# Reading a nanobody's interface with TonB

A tryptophan sits in one of the helices of our binding site, which also takes in loops and a stretch of β-strand. The target is the energy transducer TonB from Shewanella, possibly just one domain of it, and the binder is a 125-residue nanobody.

Target sequence: MLKQPAMKISASELSRYWLPVSDSYQFEIDESLPAKGYVEARYLIDSEGRVHKVTFTSMTDPQWGEVVREMLAQYQYTPSAYNTKLIPVWVSNEFTLTK

Starting nanobody: QVQLQESGGGLVQAGGSLRLSCAASGGTSNINVMGWFRQAPGKEREFVAASSLFLGSTYYADSVRGRFTISRDNAKNTVYLEMNSLKPEDTAVYYCAATRTISLRGDRREDYDFWGQGTQVTVSS

This is the structural model for those sequences.
Amino acid sequence: MLKQPAMKISASELSRYWLPVSDSYQFEIDESLPAKGYVEARYLIDSEGRVHKVTFTSMTDPQWGEVVREMLAQYQYTPSAYNTKLIPVWVSNEFTLTK
Amino acid sequence: QVQLQESGGGLVQAGGSLRLSCAASGGTSNINVMGWFRQAPGKEREFVAASSLFLGSTYYADSVRGRFTISRDNAKNTVYLEMNSLKPEDTAVYYCAATRTISLRGDRREDYDFWGQGTQVTVSS
Repeated sequence: MLKQPAMKISASELSRYWLPVSDSYQFEIDESLPAKGYVEARYLIDSEGRVHKVTFTSMTDPQWGEVVREMLAQYQYTPSAYNTKLIPVWVSNEFTLTK
Repeated sequence: QVQLQESGGGLVQAGGSLRLSCAASGGTSNINVMGWFRQAPGKEREFVAASSLFLGSTYYADSVRGRFTISRDNAKNTVYLEMNSLKPEDTAVYYCAATRTISLRGDRREDYDFWGQGTQVTVSS
């Protein structure tokens, strides 16, 4: 839920506001998944540090898109020391992947 | 450009412990995998351990599993390797490595783009 308007940021600014929590994630890999993938995505991190509204602006293969969606759906962020107001953010990010 | 700086190496008796640190600086956004490789004289650089940020996974070589623990401080872009129950066979130069690539395997040397200078670990019998 947004408690205030979300700020639009670049991927390089993300760590100023939200820091990812490292945890084990579970997802399935299809044997037909290409060996390499590239995905550009835009998504919202809400005031609780949860990811929403994942939209792909580029992808080399829809299967890699689904890997990124499943990864982000399990993600949790914590606010950085600078983000005392818990400002939600729209971030555009890119993911280079290998199987 | 990403720079990696290792610290914490040294001389230790067999059975002892050491903690290595590796701090990343310079363009550190989107670093995903950070890990450790090691190279003994006359041998190929071999995988030790890695931590994947986006997958939340840790990986260990069989030879160190149960004795070494990798951990990560994402706010500081720093990875640590806690080495316990050290053996003379662990003697090597330990290299920090990192990549922006989200690898579903953390153990392939060729997936890493950035490398530190190395820190010597010597385990005496």

Every structure here is a model, and every verdict on binding is a prediction drawn from it. Numbering runs sequentially along each chain, with no antibody scheme. Substitutions are always in the nanobody, and each design is compared with the baseline, the best design up to that point.

## Design 1: G56D + R108K

Q: The backbone of G56 in CDR2 hydrogen-bonds to target D23 and S24, while R108 in CDR3 bonds to the backbone of target K99. What do aspartate and lysine do here?

A: The pair ranks worse, and the model cannot place the binder reliably. Aspartate might repel target D23, or lysine might miss arginine's bond; we cannot separate the two.

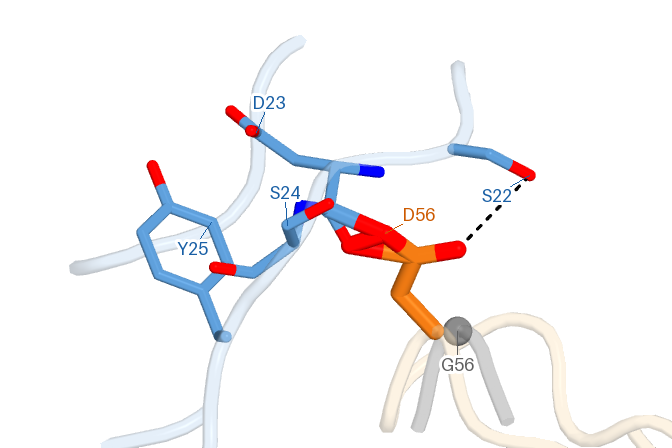
G56D beside target S22 to Y25, with the old side chain gray, the new one orange and target residues blue, as in all close-ups. Throughout, dashed lines are the polar contacts of just the one model drawn; the text goes by what most predictions agree on, which may be fewer bonds.

## Design 2: L104A

Q: L104 in CDR3 lies against target F27, I29, W64 and K99, and pairs its backbone with target T98. What happens when it shrinks to alanine?

A: This is predicted to be harmful, and no dependable arrangement emerges. Alanine can still make backbone bonds, so the likely cost is lost cover over a hydrophobic patch.

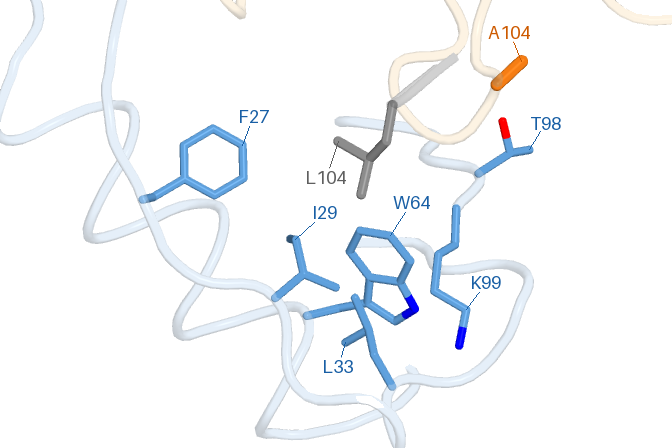
L104A overlaid on the baseline pose, near target F27, I29, W64 and K99.

## Design 3: I102R

Q: I102 in CDR3 touches target M71, F95 and L97, and its backbone pairs with target T96 and T98. How does arginine fare?

A: It ranks worse, leaving the docking uncertain. A charge among these nonpolar side chains would probably give up water without finding a partner.

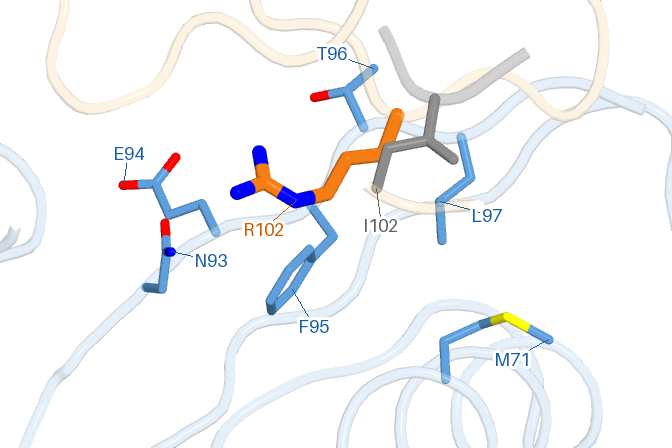
I102R with target M71, F95, T96 and L97.

## Design 4: L55K

Q: L55 in CDR2 rests on target F27 and shares a backbone hydrogen bond with target Y25. Does lysine suit this spot?

A: The substitution is predicted to be harmful, with no trustworthy binding geometry. Lysine has a long hydrocarbon stem, but its charged tip is presumably a poor match for this oily surface.

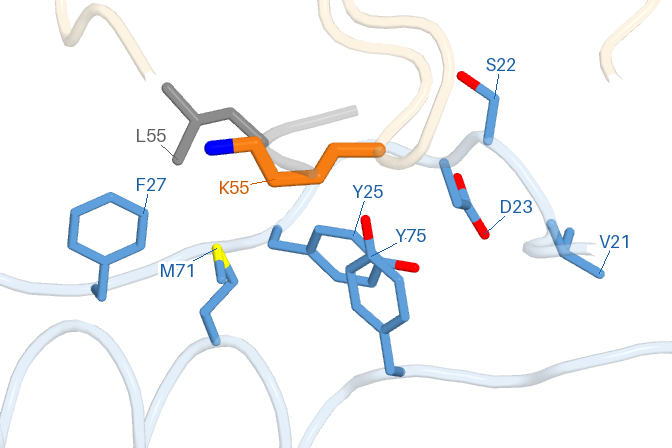
L55K superimposed on the baseline pose, near target Y25, F27 and M71.

## Design 5: F54L + T101H

Q: F54 in CDR2 nestles against target M71, Y75 and F95, its backbone bonding to Y75. T101 in CDR3 lies along target T96, L97 and T98. What of leucine and histidine?

A: Together they rank worse, and the complex is poorly defined. Losing the aromatic ring could be responsible, as could crowding the target strand with histidine.

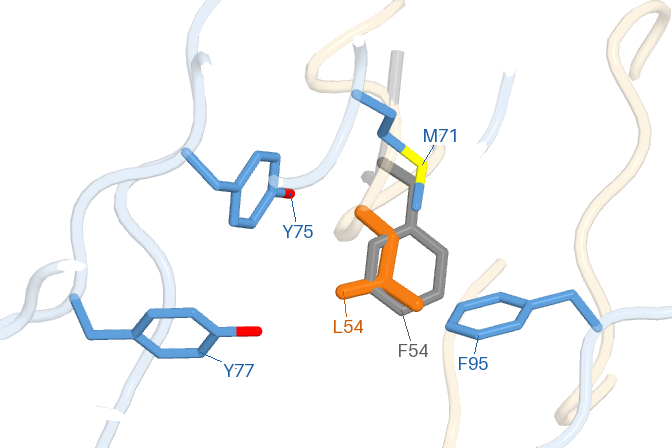
F54L among target M71, Y75 and F95.

## Design 6: F54A

Q: Suppose F54 alone changes, trading the ring that meets target M71, Y75 and F95 for a methyl group. What follows?

A: Alanine is predicted to be harmful, and the binder finds no settled position. With only one substitution, we can infer that the ring's hydrophobic bulk helps hold the interface together.

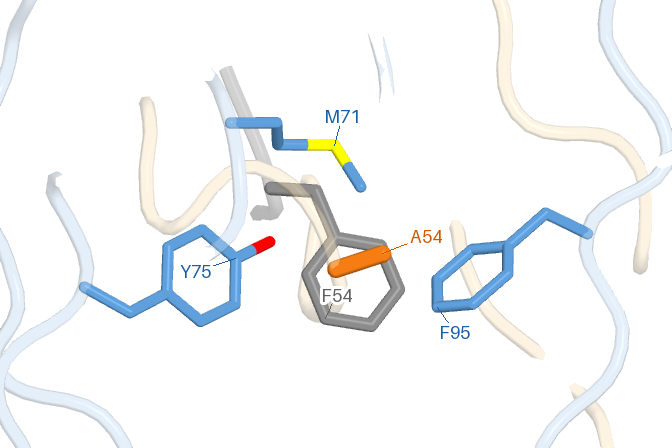
F54A with target M71, Y75 and F95.

## Design 7: G56R + I102D

Q: G56 bonds to the target loop at D23 and S24, and I102 meets target M71, F95 and L97. What if both become charged?

A: The design ranks worse and yields no credible complex. Aspartate at 102 plausibly suffers the same burial problem as arginine, although G56R may contribute.

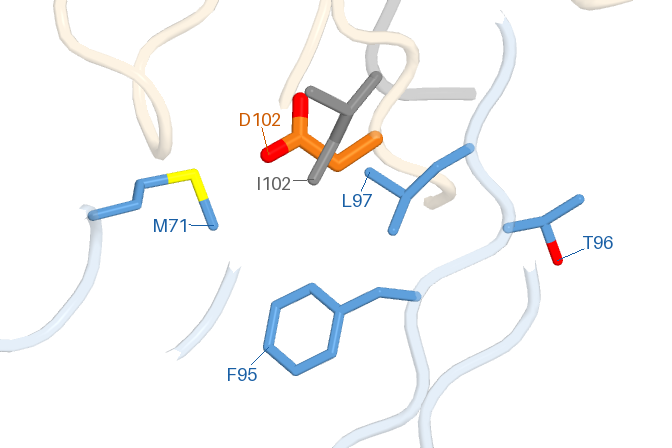
I102D beside target M71, F95, T96 and L97.

## Design 8: S57Y + S103Y

Q: S57 in CDR2 only grazes target D23, and S103 in CDR3 just brushes target T98. How do two tyrosines compare?

A: They are predicted to be harmful, and the placement becomes unreliable. Such faint original contacts do not explain why.

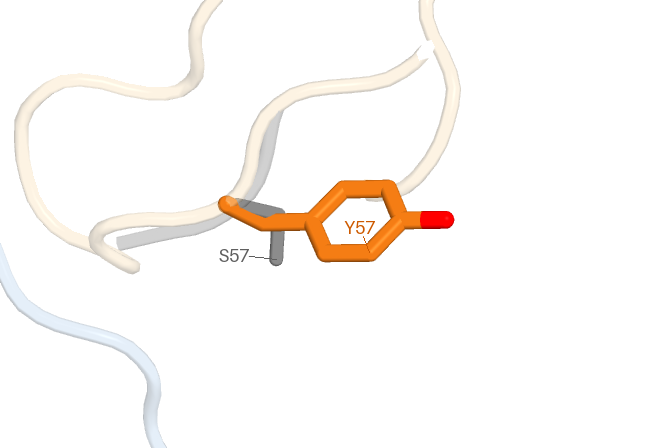
S57Y laid onto the baseline pose, with no target residue near enough to draw.

## Design 9: S29Y

Q: The binder's S29, in CDR1, makes glancing contact with target S12. What does tyrosine do here?

A: It ranks better and becomes the baseline. Y29 rests against target A11 and S12, so the ring probably covers helix surface that serine cannot reach. Elsewhere, the backbone of binder L53 loses a hydrogen bond to target Y75.

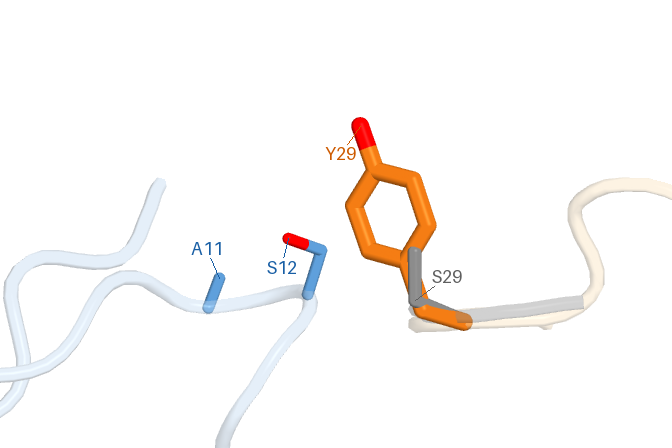
S29Y next to target A11 and S12.

## Design 10: T101Y

Q: T101 runs alongside target T96, L97 and T98. How does a tyrosine fare in its place?

A: This is predicted to be very harmful, with no convincing fit. Threonine is compact and favors extended backbone, so a large ring may disturb the neighboring strand pairing. The earlier histidine result is consistent with that.

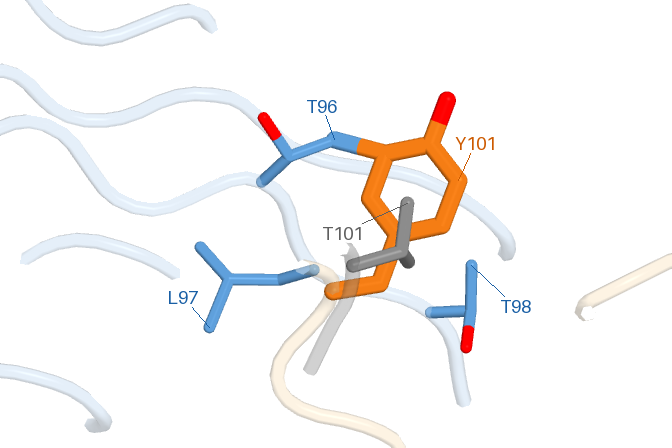
T101Y along target T96, L97 and T98.

## Design 11: F54L + S103V

Q: F54 touches target M71, Y75 and F95, while S103 skims target T98. What comes of leucine and valine?

A: The combination ranks far worse, and its docking is unresolved. Both designs containing F54L lose ground, suggesting that leucine underfills the space, but neither tests it alone.

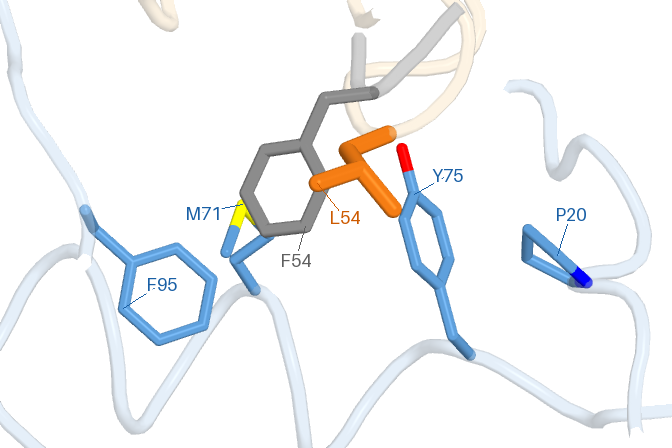
F54L with target P20, M71, Y75 and F95.

## Design 12: I102V + S103G

Q: I102 contacts target M71, F95 and L97, and S103 sits lightly by target T98. What if each is trimmed?

A: Trimming both is predicted to be very harmful, and no clear pose survives. Valine may fall short of the hydrophobic surface, or glycine may loosen the segment that pairs with the target strand.

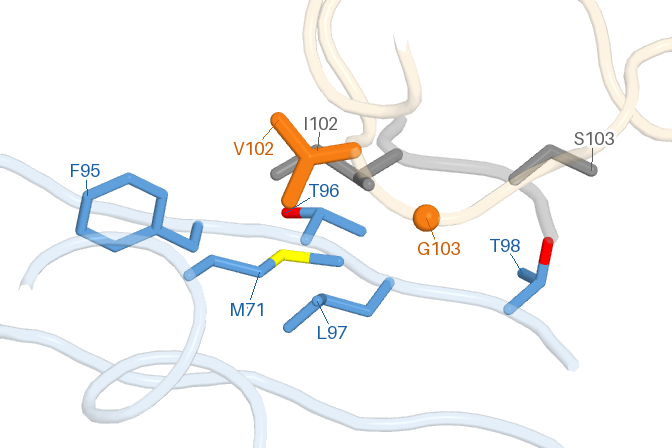
I102V + S103G overlaid on the baseline pose, beside target M71 and F95 to T98.

## Design 13: G56D + S103G

Q: In this baseline, G56 bonds through its backbone to target S24, and S103 is at the fringe of target T98. How do aspartate and glycine rank?

A: They rank far worse, without a dependable model of the complex. Each has appeared in another unfavorable pair, so the blame stays unassigned.

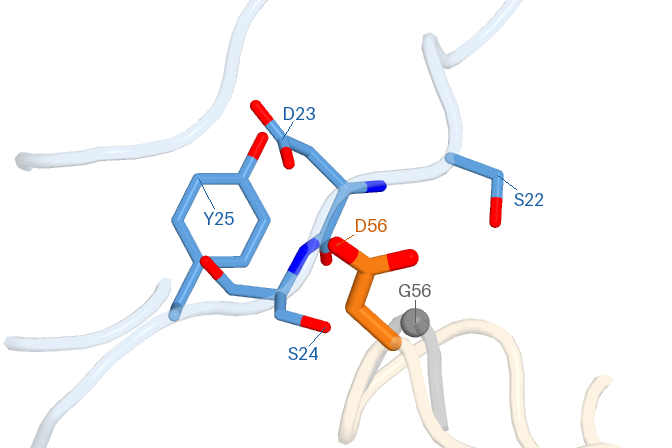
G56D superimposed on the baseline pose, near target S22 to Y25.

## Design 14: L53M + G56R

Q: L53 in CDR2 now leans on target S22, and G56 bonds to target S24. What do methionine and arginine bring?

A: The pair is predicted to be harmful, though the complex is well defined. M53 meets target P20, and R56 lies against target Y25. The bond to S24 is gone, and the new contacts may not repay its loss.

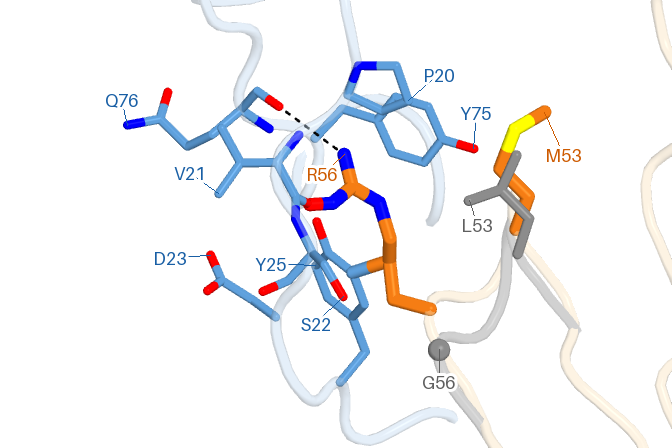
L53M + G56R with target P20, S22, D23 and Y25.

## Design 15: F54W + G56D

Q: F54 sits among target M71, Y75 and F95, and G56 bonds to target S24. What about tryptophan with aspartate?

A: This design ranks worse. W54 keeps those neighbors and adds target L72, while D56 presses against target D23 and S24 without the bond. Adjacent negative charges may be costly, so we cannot judge the tryptophan by itself.

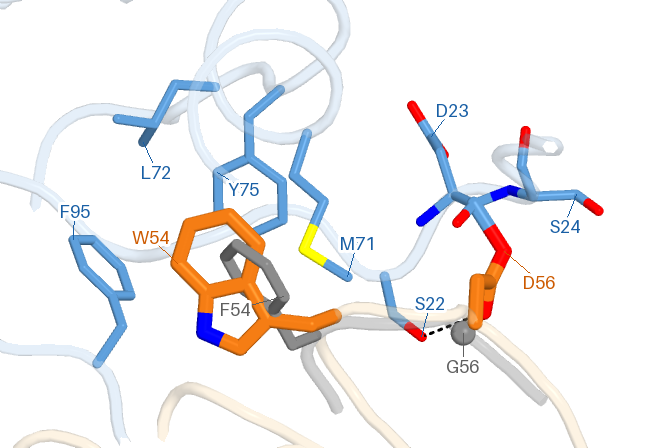
F54W + G56D with target D23, S24, M71, L72, Y75 and F95.

## Design 16: R108Y

Q: R108 donates a hydrogen bond to the backbone of target K99. How does tyrosine perform there?

A: It is predicted to be very harmful, and the binder's position becomes doubtful. Arginine may matter through that bond or by supporting the shape of CDR3; the contacts cannot tell us which.

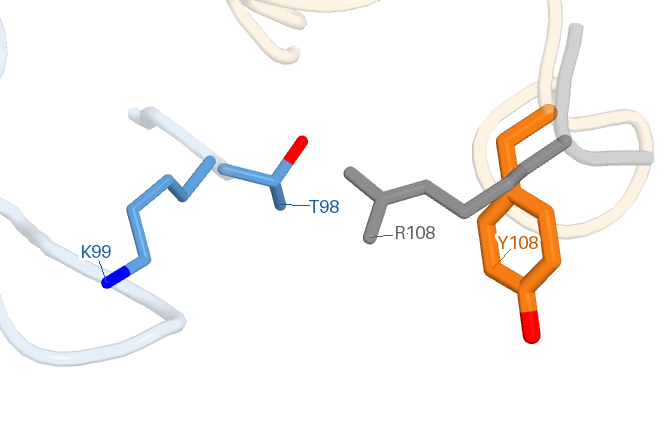
R108Y near target T98 and K99.

## Design 17: L55W

Q: The side chain of L55 touches target F27. What happens with tryptophan?

A: The design ranks far better and is our new baseline. W55 spans target F27, I29, W64, V67 and M71. Its broad ring probably fills a hydrophobic hollow that leucine only enters, which also fits the poor showing of lysine.

Next door, binder F54 gains target V68 and L97 and exchanges packing against Y75 for a backbone hydrogen bond to it. Binder T101 loses touch with target L97.

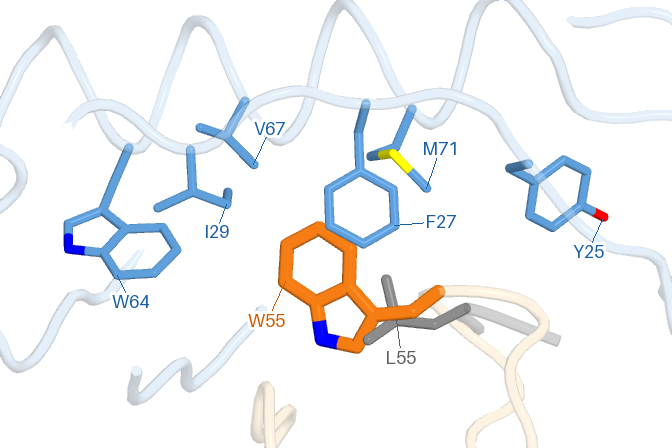
L55W among target Y25, F27, I29, W64, V67 and M71.

## Design 18: S52E + D111I

Q: Neither S52 in CDR2 nor D111 in CDR3 has a lasting contact with the target. What do we expect from glutamate and isoleucine?

A: The pair is predicted to be helpful, and the baseline takes both. Neither new residue holds a target contact either, so the contacts leave the gain unexplained. Binder L104 even loses its backbone bond to target T98, and R108 its bond to target K99, so those bonds appear dispensable here.

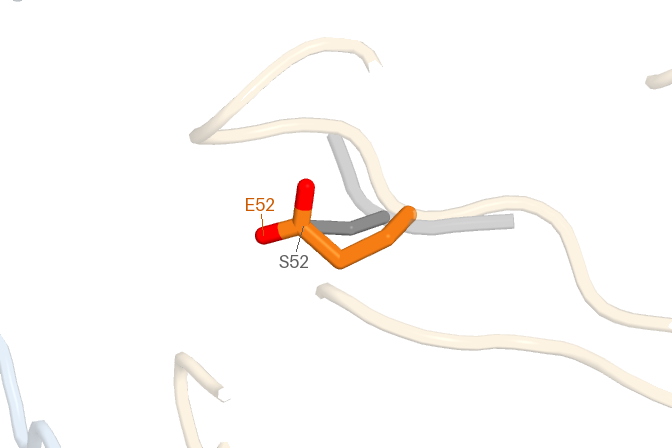
S52E, with no target residue close enough to show.

## Design 19: Y29H + V33T

Q: In CDR1, Y29 lies on target A11 and S12, while V33 makes no consistent target contact. How do histidine and threonine compare?

A: They rank better, and both join the baseline. H29 touches only target S12, T33 stays off the interface, and binder N30 loses a hydrogen bond to the backbone of target E94. The contacts offer no clear reason, and neither substitution can claim the gain alone.

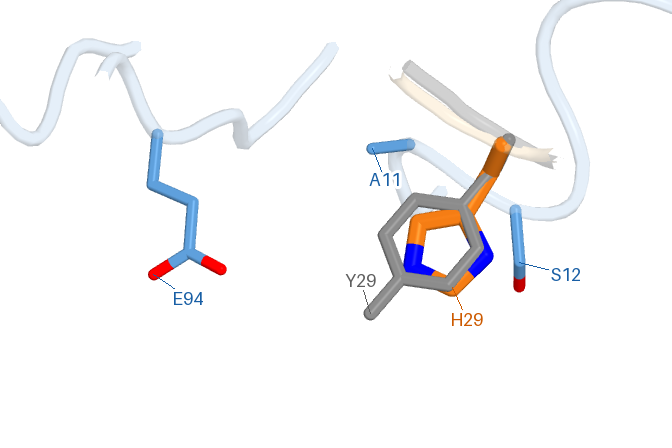
Y29H with target A11, S12 and E94.

## What this target wants

Design 19 is the best overall. It carries S29H + V33T + S52E + L55W + D111I, ranks far better than the start and has a confidently modelled interface.

Final nanobody: QVQLQESGGGLVQAGGSLRLSCAASGGTHNINTMGWFRQAPGKEREFVAASELFWGSTYYADSVRGRFTISRDNAKNTVYLEMNSLKPEDTAVYYCAATRTISLRGDRREIYDFWGQGTQVTVSS

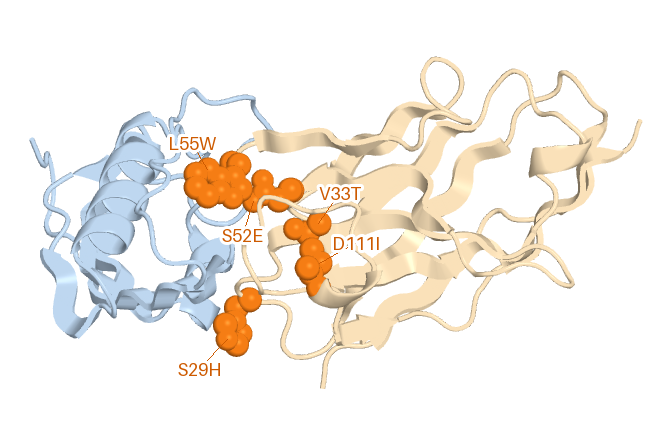
The whole final complex, with the target pale blue, the binder pale orange and side chains that differ from the start as orange spheres.

The predictions favor a hydrophobic core built from CDR2 and CDR3. Binder position 55 does best with tryptophan, reaching from target F27 to the helix bearing W64. Phenylalanine at 54 covers target V67, V68, M71, F95 and L97. I102 supplies a branched nonpolar side chain while pairing its backbone with target T96 and T98, and L104 adds nonpolar bulk against target F27 and I29.

At the rim, the predictions favor a ring at binder position 29, beside target S12. Binder N30 bonds to target N93, and framework N74 to target P20 and S22, though neither is varied here.

The models argue against charge at binder positions 55 and 102, smaller side chains at 54 and 104, and tyrosine at 101 or 108. G56 and S103 also seem best kept, with the caution that they only ever change alongside another residue.